# Editing a minibinder against a TerB family protein

The target was a tellurite resistance TerB family protein from an unclassified Phenylobacterium, possibly one domain of a longer chain. Its site was a helical surface where nonpolar side chains lay among several arginines.

Target sequence: MSSVLSLRRPIRATGRAEQPLRRTPESGRALAAACAIVAGADGWPTDDERRQMVERLRLLADSTRLDLEHVVRAFDRFLNALIEDPETAEPVCMALIARLRSDPGQARALLQACNAVAMADGGYDEAERQAVRRICRAVGVSAEEVGVADAP

Starting binder, 65 residues: DEEEEEKEFMEELKDILEAFKEYMEEEAEKNPDFGKVDPKSFLRSFKKAIAFFASLLRIELEEEQ

Every structure here was computed, and every effect described on binding is a prediction rather than a measurement.

The binder began with two helices against the site. From the first, Ile16, Phe20 and Tyr23 covered the target's stretch from Pro91 to Arg99. From the second, Phe52, Phe53 and Leu56 met nonpolar target residues including Phe78 and Val92, while Glu60 paired with target Arg29. Each trial was made on, and compared with, the best design so far, called the parent.

## Trial 1: Gln45, Trp57, Asn59 and His63

Glutamine in place of Ser45, tryptophan in place of Leu57, asparagine in place of Ile59 and histidine in place of Glu63 were together predicted to be neutral. The binder shifted, and Trp57 lay against target Arg77 and Phe78, but His63 lost the salt bridge to target Arg73. Gln45 and Asn59 offered little contact. Gains and losses may have cancelled, and the parent stayed.

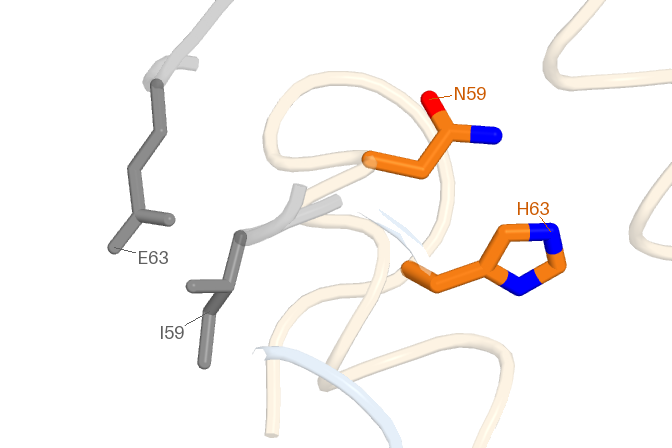
Histidine in place of Glu63 and asparagine in place of Ile59, with the old binder overlaid on the new pose, old side chains gray and new ones orange; target residues, blue in close-ups, are too distant to appear. Each close-up shows one of several predicted models, with close polar atoms joined by dashes; only those that persist from model to model count as bonds in the text.

## Trial 2: Ile12, Trp23, Glu59 and Ala64

Isoleucine in place of Glu12, tryptophan in place of Tyr23, glutamate in place of Ile59 and alanine in place of Glu64 left the ranking about the same. Ile12 gave up salt bridges to target Arg29 and Arg99, while Glu59 formed others with Arg73 and Arg77. In a shifted pose, Trp23 met target Glu87 and Glu90, away from the tyrosine's nonpolar patch, and Ala64 left target His70. Nothing was kept.

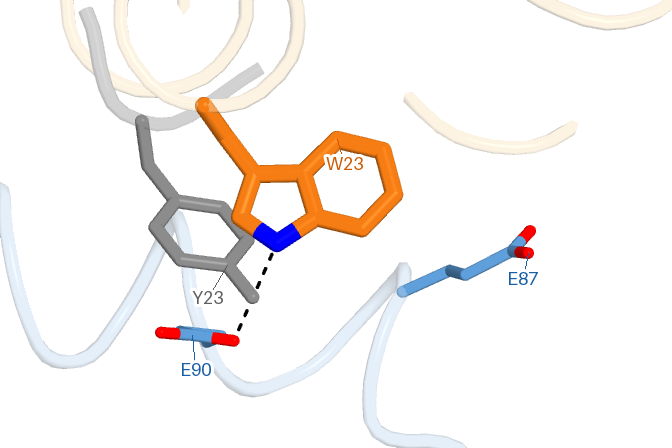
Tryptophan in place of Tyr23 beside target Glu87 and Glu90, with the old binder overlaid on the new pose.

## Trial 3: Trp23 and Gln43

Tryptophan in place of Tyr23, with glutamine in place of Leu43, ranked worse and was dropped. No reliable pose emerged. Leu43 had made no lasting contact with the target, so it may have supported the binder's own fold, though the two edits could not be separated.

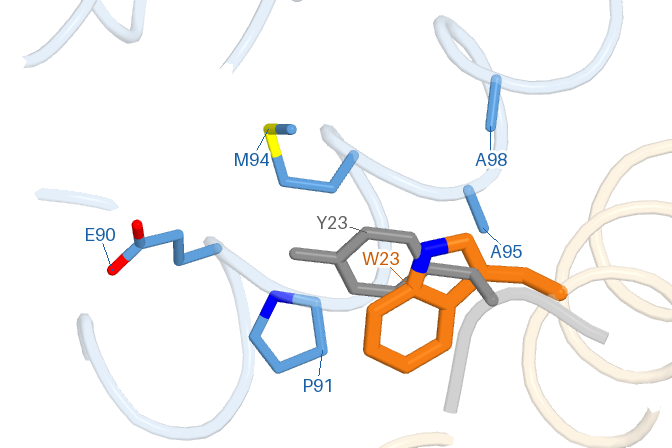
Tryptophan in place of Tyr23 near target Pro91, Met94 and Ala95.

## Trial 4: Phe16, Trp23 and Phe56

The calculation strongly favored phenylalanine in place of Ile16, tryptophan in place of Tyr23 and phenylalanine in place of Leu56. Phe16 rested on target Val92 and Leu96, where isoleucine had met Leu96 and Arg99. Trp23 covered target Met94, Ala95, Ala98 and Ala138. Phe56 retained the leucine's contacts with target Arg29 and Phe78 and added Ala74 and Arg77.

Larger rings probably filled the nonpolar surface more completely. Trp23 had already appeared in two trials without a gain, so any benefit from it seemed to depend on the accompanying edits. This design became the parent.

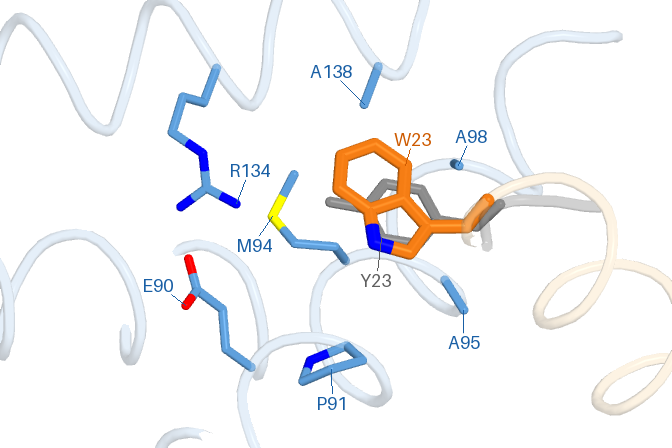
Tryptophan in place of Tyr23 among target residues including Met94, Ala95, Ala98 and Ala138.

## Trial 5: Trp16, Ile49, Glu57 and Met60

Tryptophan in place of Phe16, isoleucine in place of Ala49, glutamate in place of Leu57 and methionine in place of Glu60 ranked far worse and were discarded. The binder could not be placed with confidence. Tryptophan may have crowded target Val92 and Leu96, and methionine could not supply the charge that had paired with target Arg29. Positions 49 and 57 had only grazed the target.

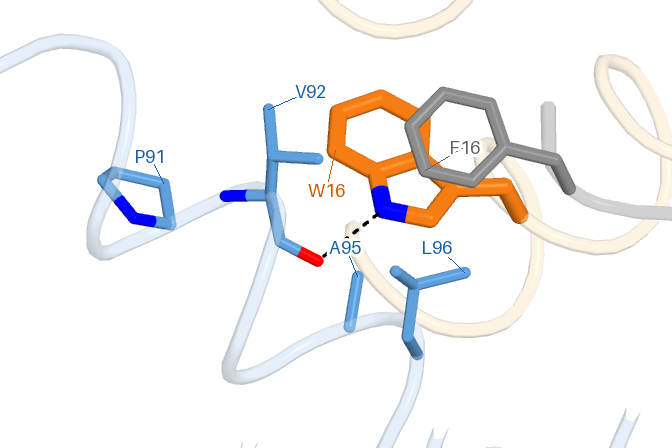
Tryptophan in place of Phe16 near target Val92, Ala95 and Leu96.

## Trial 6: Asn20 and Tyr60

For asparagine in place of Phe20 and tyrosine in place of Glu60, the predicted effect was strongly negative. The pose became uncertain. The edits removed both a nonpolar cover for target Pro91, Val92 and Ala95 and an acidic partner for target Arg29, and either loss could have mattered. The parent was unchanged.

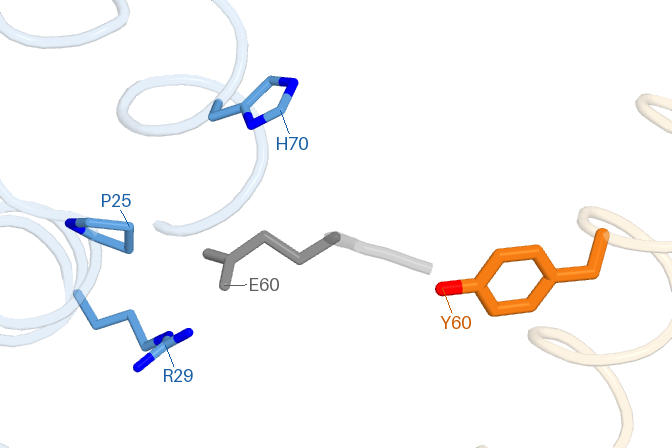
Tyrosine in place of Glu60 near target Pro25, Arg29 and His70, with the variant overlaid on the parent's pose.

## Trial 7: Leu64

Leucine in place of Glu64 was predicted to be neutral and was not adopted. The glutamate had touched target His70, whereas leucine found no stable partner. That contact near the binder's end evidently contributed little.

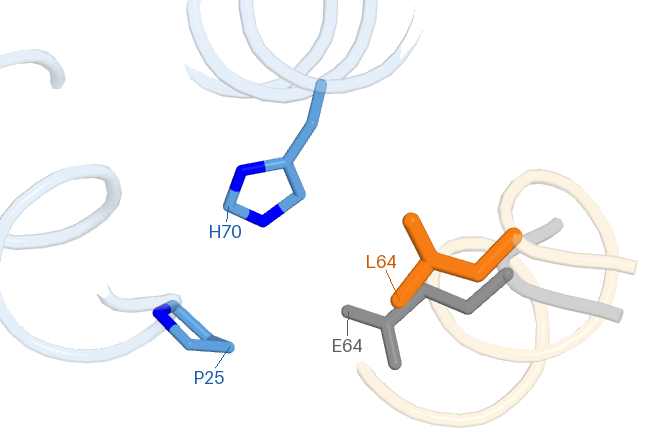
Leucine in place of Glu64, shown with target Pro25 and His70.

## Trial 8: Leu15 and Tyr20

Leucine in place of Asp15 and tyrosine in place of Phe20 ranked better. Leu15 lay against target Arg99, which the aspartate had only brushed; an arginine's long stem can accept nonpolar contact. Tyr20 kept target Pro91 and Ala95 but lost Val92, and the binder's Met24 regained contact with Pro91. Neither edit could be credited alone, and both were carried forward.

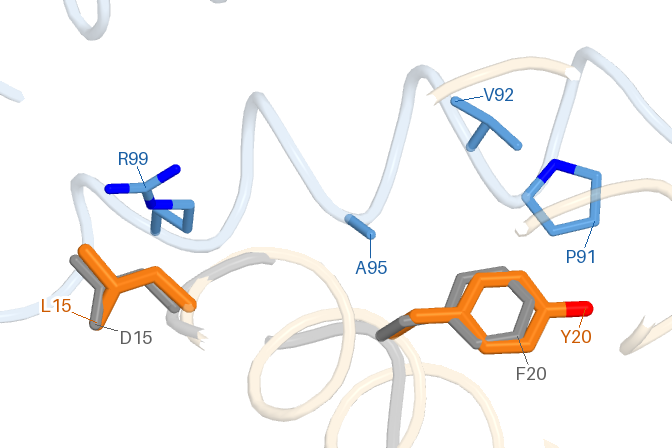
Tyrosine in place of Phe20 and leucine in place of Asp15, with target Pro91, Val92, Ala95 and Arg99.

## Trial 9: Tyr53

Tyrosine in place of Phe53 was predicted to be beneficial. The ring kept its contacts with target Arg29 and Leu96 and added Val92, while the binder's Glu12 settled against Arg29. A ring with a polar tip plausibly suited this boundary between nonpolar and charged surface. This single edit gave the new parent.

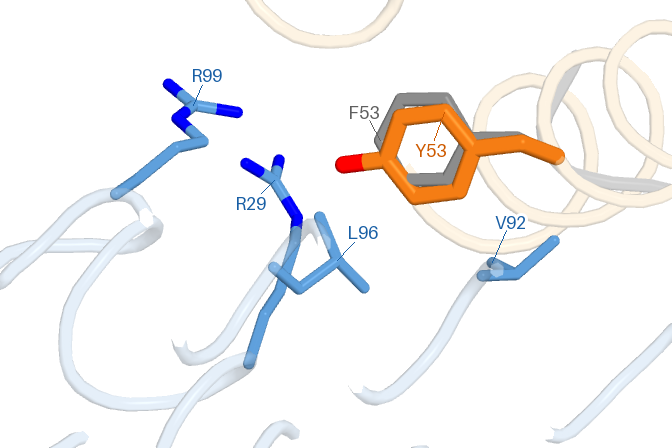
Tyrosine in place of Phe53 among target Arg29, Val92, Leu96 and Arg99.

## Trial 10: Asp16

Aspartate in place of Phe16 was strongly disfavored by the calculation and was rejected. This edit alone left the binder without a dependable pose. The ring had covered target Val92 and Leu96, where a short, charged side chain would probably shed water without gaining a partner.

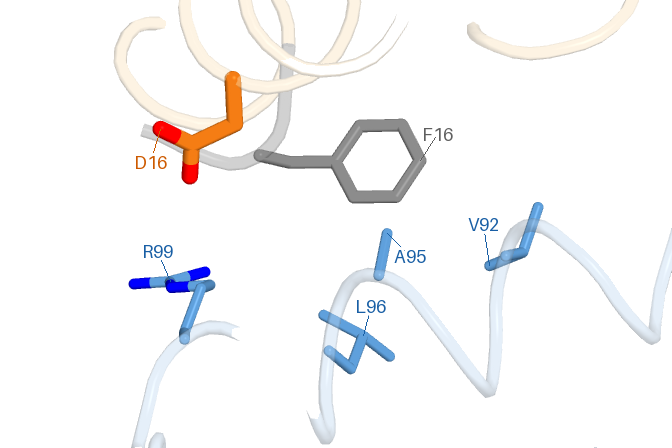
Aspartate in place of Phe16 near target Val92, Ala95, Leu96 and Arg99, with the variant overlaid on the parent's pose.

## Trial 11: Leu20, Ile30, Lys45 and Met61

The predicted effect was positive for leucine in place of Tyr20, isoleucine in place of Lys30, lysine in place of Ser45 and methionine in place of Leu61. Leu20 covered target Pro91 and Ala95 with less bulk. Lys30 had held a positive charge near target Arg137; isoleucine rested against that arginine instead, presumably relieving repulsion. Lys45 only skimmed target Glu87, and Met61 had no regular target contact.

Elsewhere, the binder's Phe16 reached target Ala95, Phe52 reached Thr88, and Tyr53 hydrogen-bonded to Arg29. All four edits entered the parent.

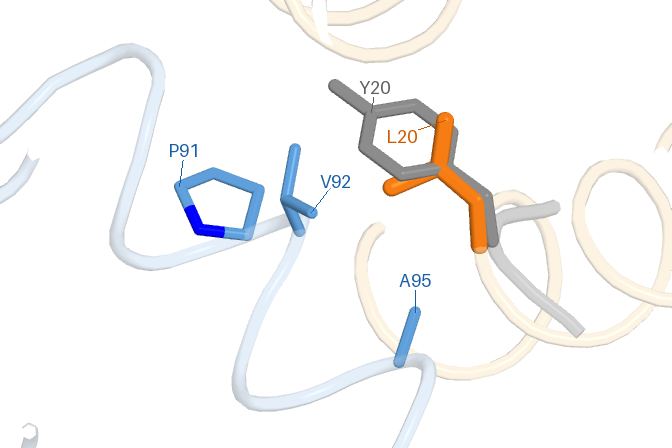
Leucine in place of Tyr20 beside target Pro91, Val92 and Ala95.

## Trial 12: Asp26 and Tyr34

Aspartate in place of Glu26 and tyrosine in place of Phe34 ranked level with the parent, which was retained. The shorter acid lost the salt bridge to target Arg101. Tyr34, in the binder's loop, hydrogen-bonded to target Glu90 and pressed on Pro91, which the phenylalanine had scarcely reached. The binder's Tyr53 also lost its hydrogen bond to target Arg29.

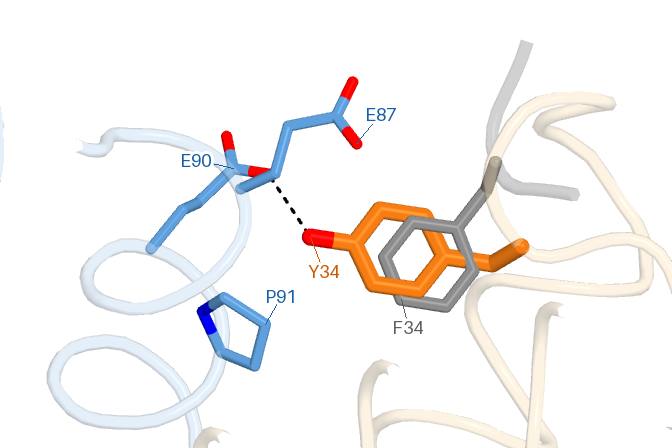
Tyrosine in place of Phe34 beside target Glu87, Glu90 and Pro91.

## Trial 13: His45, Asp56, Glu59 and Arg63

The calculation disfavored histidine in place of Lys45, aspartate in place of Phe56, glutamate in place of Ile59 and arginine in place of Glu63. His45 hydrogen-bonded to target Glu87, and both new acids paired with target Arg77. However, the ring's contacts with target Arg29, Ala74 and Phe78 vanished, Arg63 brought like charge near target Arg73, and the binder's Glu60 left Arg29 for Arg73. The new polar contacts apparently did not repay these losses, and the edits were dropped.

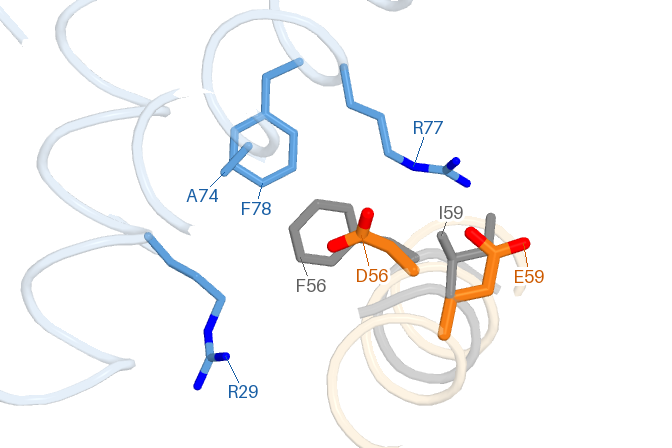
Aspartate in place of Phe56 and glutamate in place of Ile59, with target Arg29, Ala74, Arg77 and Phe78.

## Trial 14: Ile27, Glu48, Val49 and Gln60

Isoleucine in place of Glu27, glutamate in place of Lys48, valine in place of Ala49 and glutamine in place of Glu60 were predicted to be deleterious. Val49 gained contact with target Thr88 and Pro91, and position 48 remained marginal. Ile27 lost the salt bridge to target Arg134, while Gln60 reduced the one with Arg29 to an uncharged partner's hydrogen bond. Losing these charge pairs may have outweighed the added packing. The parent stood.

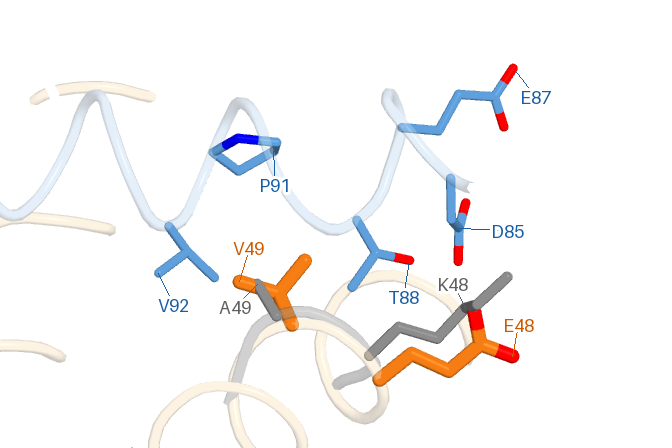
Valine in place of Ala49 and glutamate in place of Lys48 near target Asp85, Thr88, Pro91 and Val92.

## Trial 15: Leu12 and Ala52

Leucine in place of Glu12, with alanine in place of Phe52, ranked far worse and was set aside. No trustworthy pose was found. Alanine could hardly replace a ring spanning target Phe78, Ala81, Thr88 and Val92. Glu12's salt bridges had been removed in trial 2 without a net penalty, making the missing ring the likelier cause, though this was not isolated.

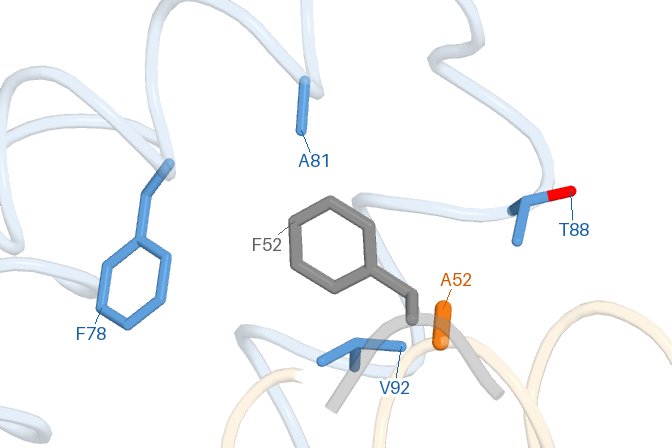
Alanine in place of Phe52 near target Phe78, Ala81, Thr88 and Val92.

## Trial 16: Phe20

Phenylalanine in place of Leu20 ranked worse, so leucine stayed. Both touched target Pro91 and Ala95, but with the ring, the binder's Ala19 lost target Ala95, Phe52 lost Thr88, and Tyr53 lost its hydrogen bond to Arg29. In this parent, the smaller side chain probably let both helices seat better.

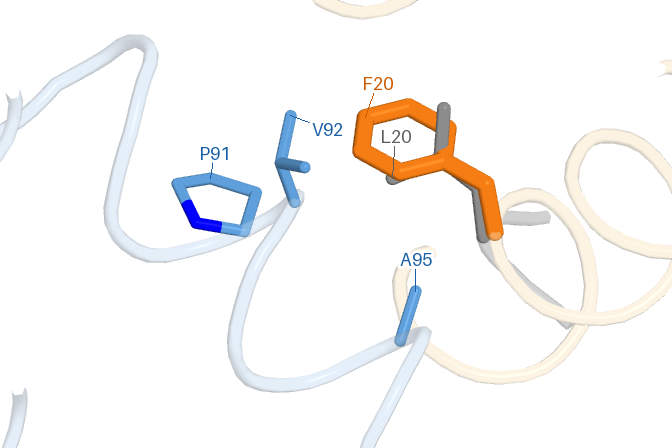
Phenylalanine in place of Leu20 beside target Pro91, Val92 and Ala95.

## Trial 17: Lys16 and Asp60

Lysine in place of Phe16 and aspartate in place of Glu60 were predicted to be strongly deleterious and were not kept. The model gave no credible placement. As in trial 10, a charge replaced the ring over target Val92 and Leu96. Aspartate might also have been too short to reach target Arg29.

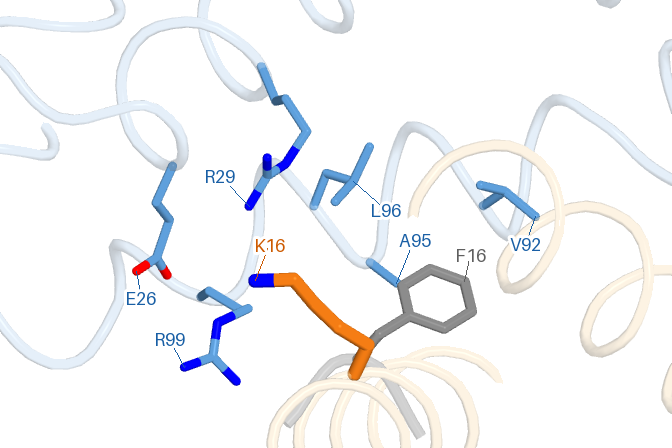
Lysine in place of Phe16 near target Arg29, Val92, Ala95, Leu96 and Arg99.

## Trial 18: Ile16, Phe57 and Lys60

Isoleucine in place of Phe16, phenylalanine in place of Leu57 and lysine in place of Glu60 were strongly disfavored, and the parent remained. The pose was again unresolved. The starting binder had accommodated Ile16, and trial 1 had tolerated a ring at position 57. Suspicion therefore fell mostly on Lys60, a positive charge where an acid had paired with target Arg29.

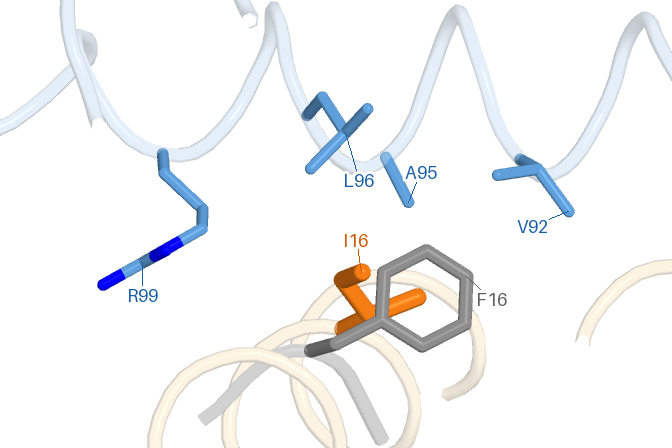
Isoleucine in place of Phe16 near target Val92, Ala95, Leu96 and Arg99.

## Trial 19: Arg11 and Tyr34

With arginine in place of Glu11 and tyrosine in place of Phe34, the predicted effect was neutral. Neither residue at position 11 engaged the target. Tyr34 again hydrogen-bonded to target Glu90 and touched Pro91, and the binder's Glu22 paired with target Arg101. The contacts did not explain why no gain followed, and neither edit was retained.

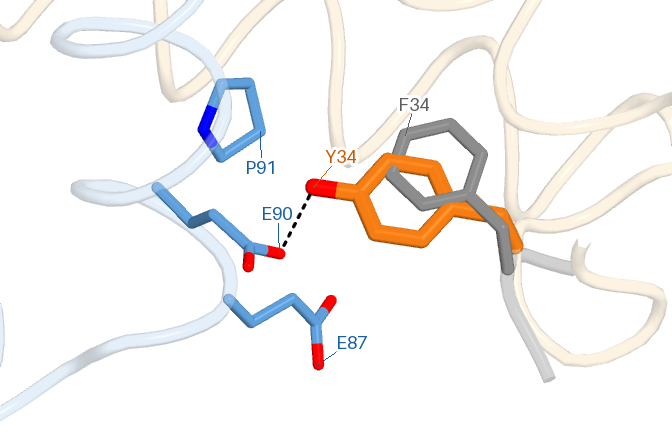
Tyrosine in place of Phe34, shown with target Glu87, Glu90 and Pro91.

## The final design and what the target wants

The best design came from trial 11. It ranked far better than the start and had a confidently predicted interface. Its accumulated edits were Leu15, Phe16, Leu20, Trp23, Ile30, Lys45, Tyr53, Phe56 and Met61.

Final sequence: DEEEEEKEFMEELKLFLEALKEWMEEEAEINPDFGKVDPKSFLRKFKKAIAFYASFLRIEMEEEQ

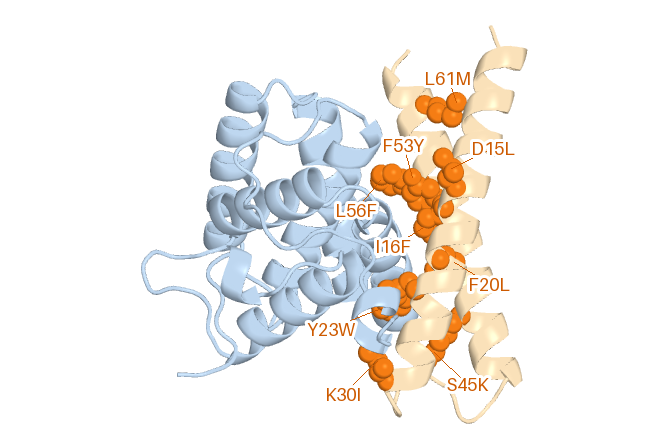
The whole final complex, with the target pale blue, the binder pale orange and the side chains that differ from the start as orange spheres.

The predictions favored a nonpolar center supplied by both helices. On the first, Phe16 covered target Val92, Ala95 and Leu96, Leu20 covered Pro91 and Ala95, and Trp23 lay on Pro91 and Met94. On the second, Phe52 and Phe56 shared target Phe78, while Tyr53 joined nonpolar contact with a hydrogen bond to target Arg29. Single edits supported phenylalanine over aspartate at 16, leucine over phenylalanine at 20, and tyrosine over phenylalanine at 53.

Around that center, the favored design offered glutamates to the target's arginines: Glu12 and Glu60 to Arg29, Glu26 to Arg101, Glu27 to Arg134, and Glu63 to Arg73 and Arg77. Every variant replacing Glu60 ranked worse, although each carried other edits. The acids at 12, 26, 63 and 64 could be replaced in some designs without a net predicted cost.

The predictions argued against charge at position 16 and, less directly, against giving up the rings at 52 and 56 or facing the target's arginines with positive side chains. They favored a well-fitted nonpolar center, flanked by acids, over additional polar contacts at the edge.